Side-chain swaps in a minibinder against a protostome gamma-glutamylcyclotransferase

The site on this gamma-glutamylcyclotransferase from Protostomia posed a mixed chemical problem. It combined arginines and a lysine, whose flexible chains end in positive charges, with tyrosine and isoleucine side chains and a glycine-rich stretch of exposed backbone. A 79-residue minibinder met this surface mainly with its second and third helices.

Target sequence: MTKTFSYFAYGSNLLTDRIKLNNPSAKLKTIGRVSDYALAFDYYSRRWQGAAATIVPSEGSEVWGVVWELSEHDKRTLDKQEGVGSGIYRPIEVSVKTKEDFILPCRAYQLIALEEQDKRPSKVYKDVIIRGAEEHGLPHDYIEKLRMIEDNGYDGPVTIKLPLA

Starting binder sequence: QESLLVRALRYLLDQVLEEARRLPKPGFDTFEEGLDYYEYFVELAKRNGGSDEELDELDEAFEDFQRELNEEVERVRAQ

Folding the sequences together gives this model.
Amino acid sequence: MTKTFSYFAYGSNLLTDRIKLNNPSAKLKTIGRVSDYALAFDYYSRRWQGAAATIVPSEGSEVWGVVWELSEHDKRTLDKQEGVGSGIYRPIEVSVKTKEDFILPCRAYQLIALEEQDKRPSKVYKDVIIRGAEEHGLPHDYIEKLRMIEDNGYDGPVTIKLPLA
Amino acid sequence: QESLLVRALRYLLDQVLEEARRLPKPGFDTFEEGLDYYEYFVELAKRNGGSDEELDELDEAFEDFQRELNEEVERVRAQ
């Protein structure tokens, strides 16, 4: 029996094609939201050519996302992607209120290094996030908020191999 | 004896670290460069039928890189 854990994704791993590149065991569990956090962008990512996604404390706000079930082996891979050993993102536990109205404790990742930088995601990165949100039927008003995020206009190549047509 | 893939990854990660030591502020760009190499070599190993031992050694190479990068980041901050 393979032990599994629940992972709350709010960034590029909303998109099934993205998460399965490095985490082929990922299984969709549900969608939900985390209260008193807001989606934010900070710290430039060379891979995405723009600011990387995070969640920050924000009273009265919420972040919608996808809950993936992953094997315990994939935790090591996911932590490497998130730079846990290098002090980039740190793992946190969040209480996700699922669309079924259950509270589910999930692993999520939050940027440690927050510095004054251009806080705009690239257009390609924002588009991946929006595609993932649409794919999983996140609320329409949440998706419209995602569309309103100012991006930096970059829609060129990235090193991540996705079907970005 | 480490496989050729593991030795190649370690060499490339050492080059990334040497370049990082010349930066005023090593960090996320350096990490992402190392991560790109690691992911490429893991994919290559899996396609070539690499053993669990080889995959573990690739993981260890990247973890060593992360530790050394953290040491370099802390060294620069102490200055």

All structures and outcomes were computed, with no laboratory measurement behind them. Each candidate was made by swapping binder residues in the best design so far, called the reference, and was compared with it.

The first candidate changed glutamate 63 to tyrosine, removing salt bridges to the target's Arg76 and Lys80. Carrying this swap, the binder was predicted to bind about as well as the reference, which was kept. The tyrosine found no lasting contact, but the binder's Tyr38 and Asp59 formed polar contacts with Lys80, possibly compensating.

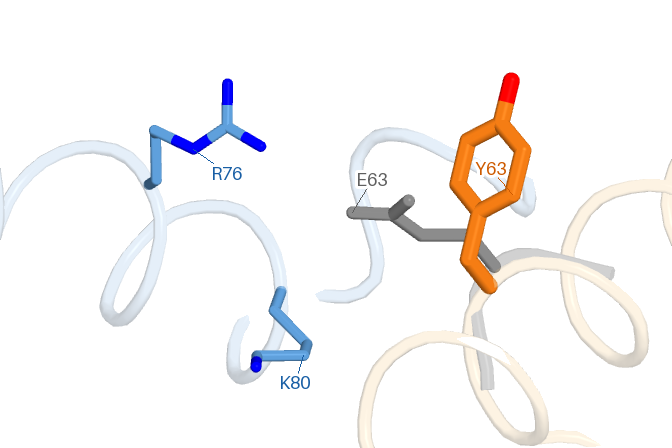
Glutamate 63 to tyrosine near Arg76 and Lys80, with the old side chain gray, the new one orange and target residues blue. Only one of the repeated predictions is pictured each time, with dashes for its possible hydrogen bonds; the text follows the consensus of the predictions, so the two can differ.

The next candidate combined lysine 25 to tyrosine with glutamate 32 to arginine. The lysine had paired with the target's Glu115, while the glutamate had hydrogen-bonded to its Ser45 and the backbone of Arg46 and Arg47. This variant behaved in the model as a severely compromised binder and could not be placed reliably. Arginine probably suited neither the backbone NH groups nor the nearby positive charges, although the lost lysine may also have mattered.

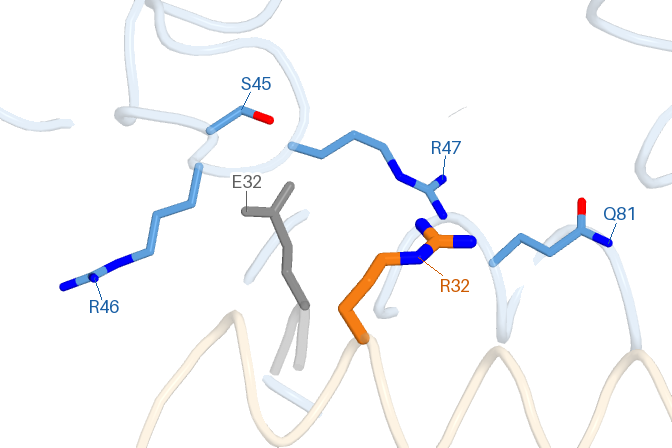
Glutamate 32 to arginine beside target Ser45, Arg46 and Arg47.

Phenylalanine 28 to leucine was paired with glutamate 39 to methionine. The ring had rested against the target's Tyr43, Tyr44, Ser45 and Ile88, and the glutamate had formed a salt bridge with its Arg47. Predicted binding weakened, and the modelled arrangement was uncertain. Either a smaller nonpolar surface or the missing charge could have been responsible.

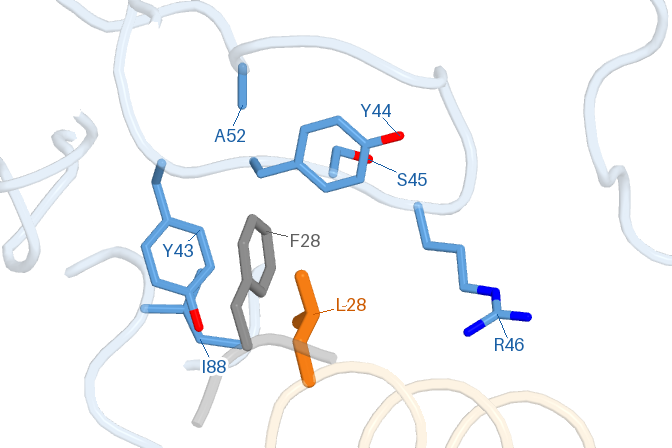
Phenylalanine 28 to leucine among target Tyr43, Tyr44, Ser45 and Ile88.

Asparagine 70 to arginine replaced a residue that hydrogen-bonded to the target's Gly85 backbone and touched its Ser86. With this swap alone, the binder was expected to bind more strongly, and it became the reference. Arg70 lay along Gly85 and Ser86 and hydrogen-bonded to the target's Val84 backbone, while the binder's Leu69 also met Ser86. A long side chain tipped with hydrogen-bond donors apparently suited this exposed backbone.

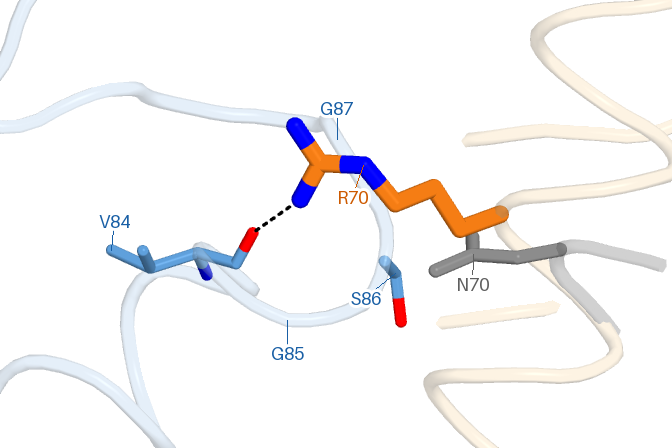
Asparagine 70 to arginine along target Val84, Gly85 and Ser86.

Phenylalanine 28 to methionine and arginine 70 to threonine altered both the ring on the target's Tyr43 patch and the donor to its Val84. The variant was modelled as a compromised binder. Met28 kept the target's Tyr43 and Ile88 but lost its Ser45, Ala52 and Tyr89, and Thr70 bonded only to the Gly85 backbone. Reduced coverage at either position may have contributed.

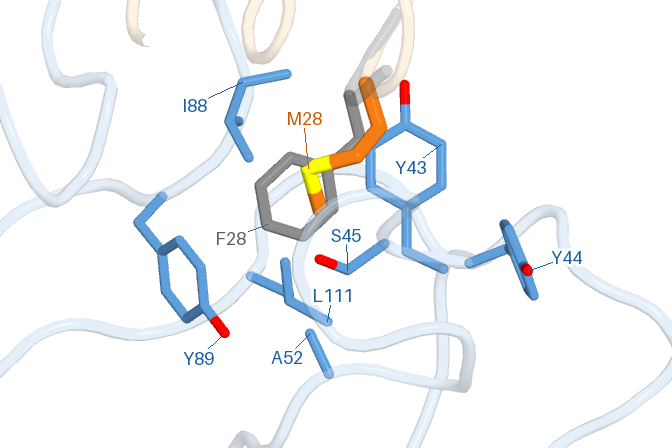
Phenylalanine 28 to methionine near target Tyr43, Ala52, Ile88 and Tyr89.

Another candidate joined leucine 35 to alanine with glutamate 39 to lysine. Both original residues had contacted the target's Arg47, and the glutamate had also hydrogen-bonded to its Asn22. Computed binding fell sharply, leaving no dependable arrangement. Alanine probably removed useful packing, while lysine brought a like charge toward Arg47.

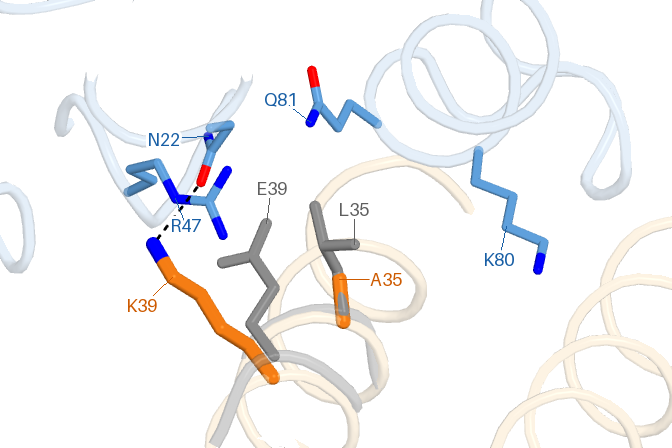
Leucine 35 to alanine and glutamate 39 to lysine near target Asn22 and Arg47.

Glutamate 32 to aspartate shortened the acid bound to the target's Ser45–Arg47 segment, and arginine 77 to leucine removed a residue that touched its Ile112 and bonded to its Gly87 backbone. Carrying both, the binder was predicted to be far weaker. Asp32 retained the hydrogen bonds but stopped packing against Ser45, while Leu77 touched only the target's Leu114. The lost Gly87 bond may have mattered, but these modest changes did not fully explain so large a drop.

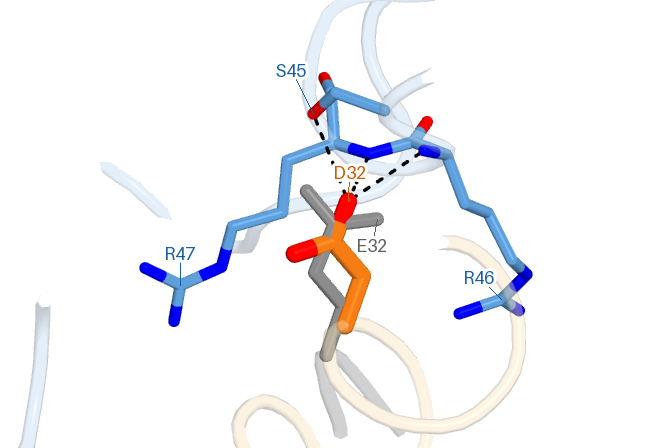
Glutamate 32 to aspartate beside target Ser45, Arg46 and Arg47.

Glutamate 39 to glutamine accompanied arginine 70 to phenylalanine, at positions that had bonded to the target's Asn22 and Arg47 and to its Val84, respectively. The variant behaved as a compromised binder in the prediction. Gln39 only grazed the target, and Phe70 lay on target Ser86 and Gly87 without a hydrogen bond. New contacts with the target's Lys161 and Leu164 apparently did not offset the polar losses.

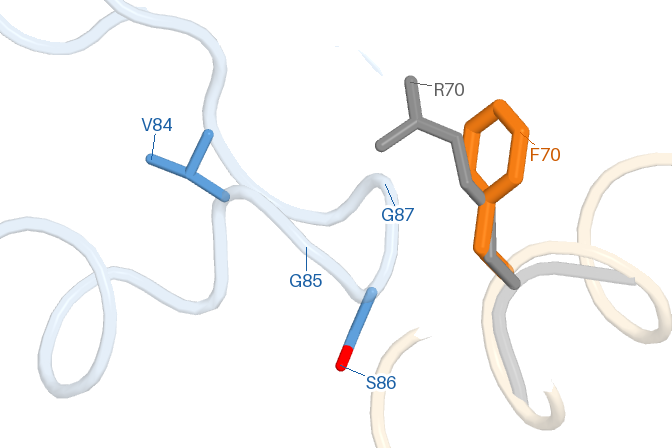
Arginine 70 to phenylalanine near target Val84, Ser86 and Gly87.

Aspartate 36 to asparagine was tested with glutamine 66 to methionine. The aspartate had formed salt bridges with the target's Arg46 and Arg47, and the glutamine had hydrogen-bonded to its Ser86. The computed result was weaker binding. Asn36 kept a hydrogen bond to Arg47, Met66 merely packed against target Gly83, Gly85 and Ser86, and the binder's Arg70 lost its Val84 bond. Similar size was probably no substitute for charge or hydrogen bonding.

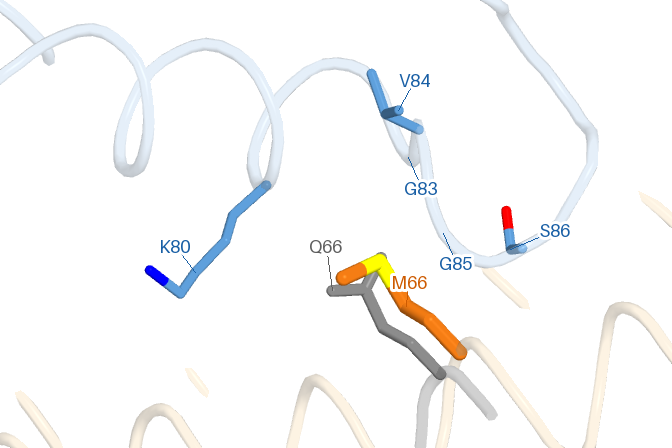
Glutamine 66 to methionine against target Gly83, Gly85 and Ser86.

Phenylalanine 28 to aspartate and aspartate 59 to glutamine replaced the ring on the target's Tyr43 patch and a salt-bridge partner of its Lys80. The resulting binder was expected to be much weaker, and its placement was unresolved. A small charged group on a largely nonpolar patch was a plausible cause, though the lost salt bridge could have added to it.

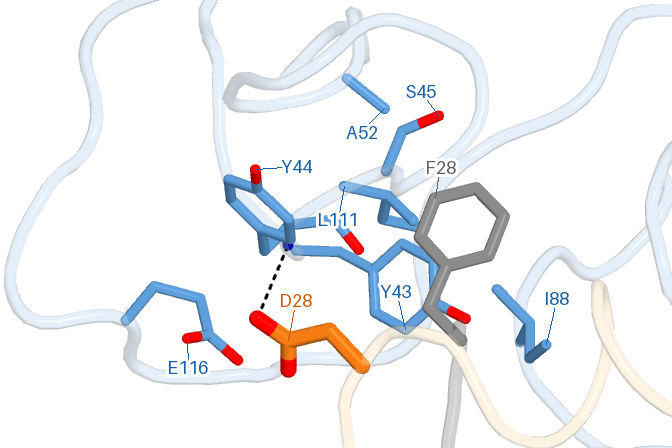
Phenylalanine 28 to aspartate near target Tyr43, Ala52 and Ile88.

Leucine 35 to phenylalanine was combined with tyrosine 37 to isoleucine. The leucine had leaned on the target's Arg47, whereas the tyrosine had made no consistent contact. This variant was modelled as an improved binder and became the reference. Phe35 packed against the target's Lys80 and Gln81, and Ile37 stayed off the interface. Binder Glu33 gained a salt bridge to target Arg46, while binder Asp36 lost its own and Glu39 lost its bridge to Arg47. The ring may have covered the aliphatic stems of Lys80 and Gln81 well, but its effect was not isolated.

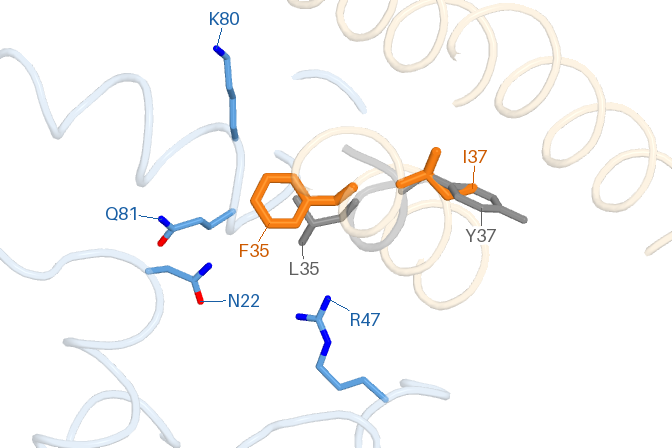
Leucine 35 to phenylalanine and tyrosine 37 to isoleucine, with target Arg47, Lys80 and Gln81.

Valine 73 to alanine came with arginine 77 to phenylalanine. The valine had only brushed the target, while the arginine had hydrogen-bonded to the backbone of target Gly87, Ile112 and Ala113. Predicted binding declined. Neither new residue held a contact, and the binder's Lys25 lost the target's Leu114 and Glu116. Like leucine earlier, phenylalanine offered no side-chain donor for backbone carbonyls, a likely handicap.

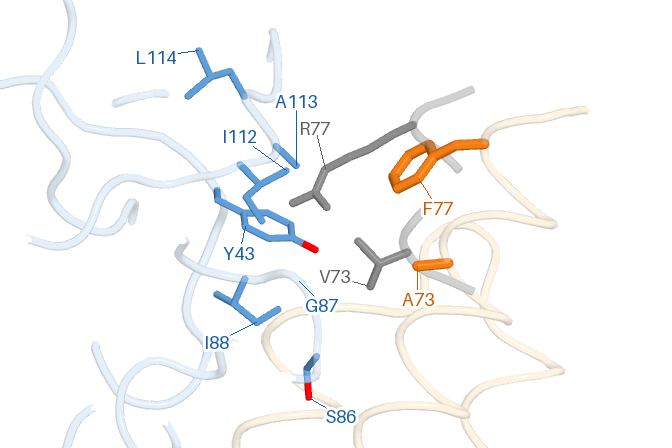
Arginine 77 to phenylalanine and valine 73 to alanine near target Gly87, Ile112 and Ala113.

Aspartate 29 to glutamate lengthened an acid that touched the target's Arg46, and glutamate 63 to aspartate shortened one that by then had no stable contact. Carrying both, the binder was predicted to be stronger, and it became the reference. Glu29 reached the target's Tyr44 as well as Arg46, and Asp63 formed a salt bridge with its Arg76, although some bonds to its Lys80 were lost. The changed lengths may have positioned these acids better.

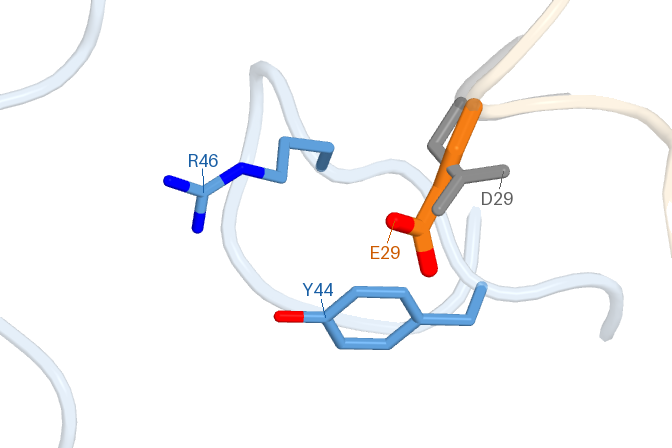
Aspartate 29 to glutamate beside target Tyr44 and Arg46.

Phenylalanine 28 to valine and phenylalanine 62 to tyrosine changed the rings lying on the target's Tyr43 patch and Lys80, respectively. The variant behaved computationally as a badly compromised binder. Tyr62 kept its packing and added a hydrogen bond to the Lys80 backbone, but Val28 lost the target's Tyr44, Ala52 and Tyr89. The smaller side chain at position 28 was the likelier cause, consistent with the other swaps there.

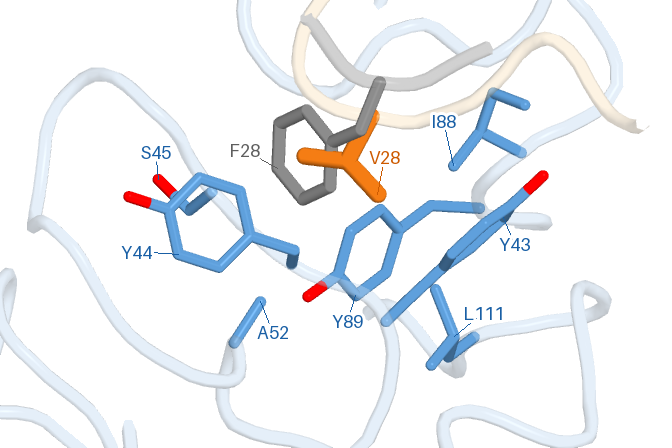
Phenylalanine 28 to valine among target Tyr43, Tyr44, Ala52 and Tyr89.

Aspartate 59 to histidine was paired with arginine 70 to lysine. The aspartate had contacted the target's Arg76 and Lys80, and the arginine had bonded to its Val84 backbone. Modelled binding weakened. His59 lost the Arg76 salt bridge and scarcely reached Lys80, while Lys70 packed on target Gly85 and Ser86 without the Val84 bond. Positive charge alone apparently did not reproduce arginine's contact.

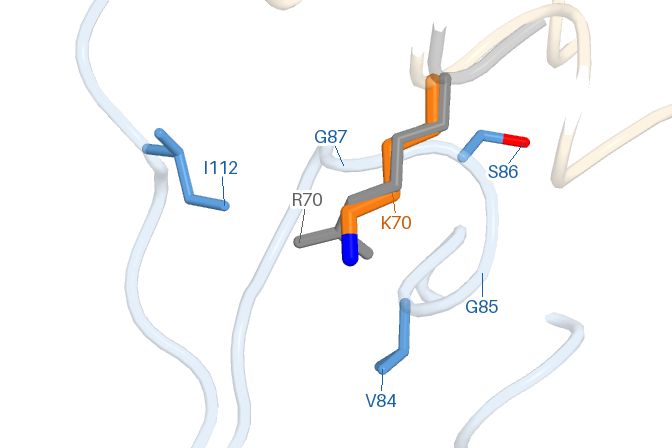
Arginine 70 to lysine along target Val84, Gly85 and Ser86.

Aspartate 36 to asparagine was tried again, with glutamine 66 to asparagine. The aspartate had paired with the target's Arg47, and the glutamine had hydrogen-bonded to its Gly85 and Ser86. With these swaps, the binder was expected to be far weaker. Asn36 again traded a salt bridge for a hydrogen bond, and Asn66 kept its packing but no hydrogen bonds. The shorter amide probably lacked the necessary reach.

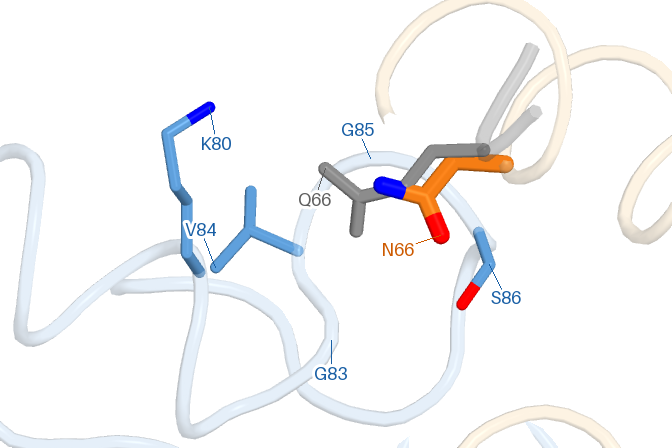
Glutamine 66 to asparagine beside target Gly85 and Ser86.

Phenylalanine 31 to lysine accompanied arginine 70 to tyrosine. The ring had covered the target's Gln81, Gly83, Ser86 and Ile88, and the arginine had bonded to its Val84. This variant was modelled as a severely compromised binder. Lys31 bonded to the Gln81 backbone but left Ser86, Tyr70 missed Val84, and the binder's Gln66 rearranged its bonds to Ser86. Together, the swaps probably disturbed the fit along this glycine-rich stretch.

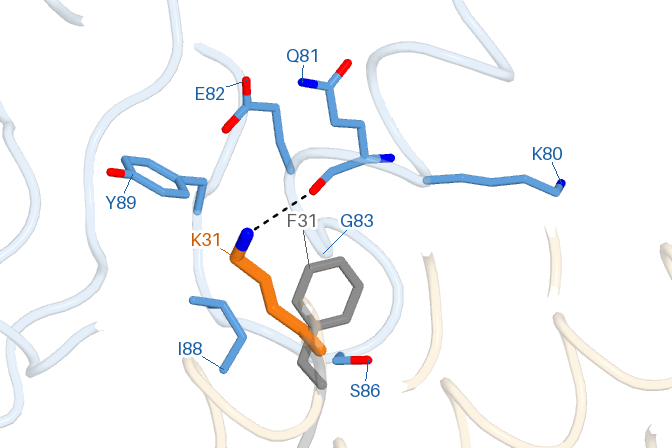
Phenylalanine 31 to lysine near target Gln81, Gly83, Ser86 and Ile88.

Glutamate 29 to serine shortened a side chain resting on the target's Tyr44 and Arg46. Predicted binding was essentially unchanged, and the reference was kept. Ser29 exchanged that packing for a hydrogen bond to the Arg46 backbone, suggesting that this position needed neither length nor negative charge.

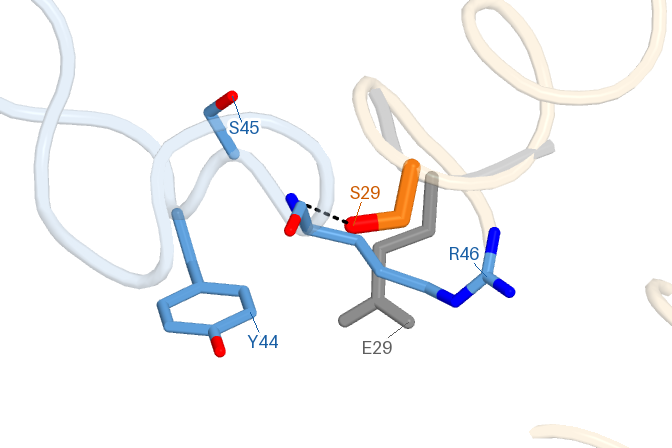
Glutamate 29 to serine beside target Tyr44 and Arg46.

The best design carried aspartate 29 to glutamate, leucine 35 to phenylalanine, tyrosine 37 to isoleucine, glutamate 63 to aspartate and asparagine 70 to arginine. It was predicted to bind far better than the starting binder, with a confidently modelled interface.

Final binder sequence: QESLLVRALRYLLDQVLEEARRLPKPGFETFEEGFDIYEYFVELAKRNGGSDEELDELDEAFDDFQRELREEVERVRAQ

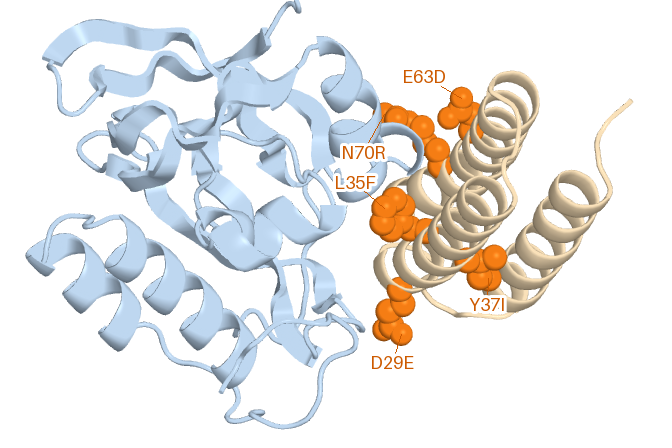
The final complex, with the target pale blue, the binder pale orange and side chains that differ from the start as orange spheres.

Overall, the predictions favored aromatic rings on the target's nonpolar surfaces. The binder's Phe28 covered the patch around target Tyr43, Ile88 and Tyr89, its Phe31 lay over Gly83 and Ile88, and its Phe35 and Phe62 rested on Lys80. They also favored acids facing the target's arginines, with binder Glu32 at the Ser45–Arg47 segment, Asp36 at Arg47 and Asp59 at Arg76. Along the target's exposed backbone from Val84 to Gly87, they favored long hydrogen-bonding side chains, namely binder Gln66, Arg70 and Arg77. Binder positions 29 and 63 each tolerated a quite different residue.

The predictions disfavored smaller side chains at binder position 28, lysine at 31, positive charge at 32 or 39, neutral replacements for the acids at 36, 39 and 59, and shorter or nonpolar residues at 66, 70 and 77. Those warnings came from paired swaps, and among the improvements only Arg70 was tested alone.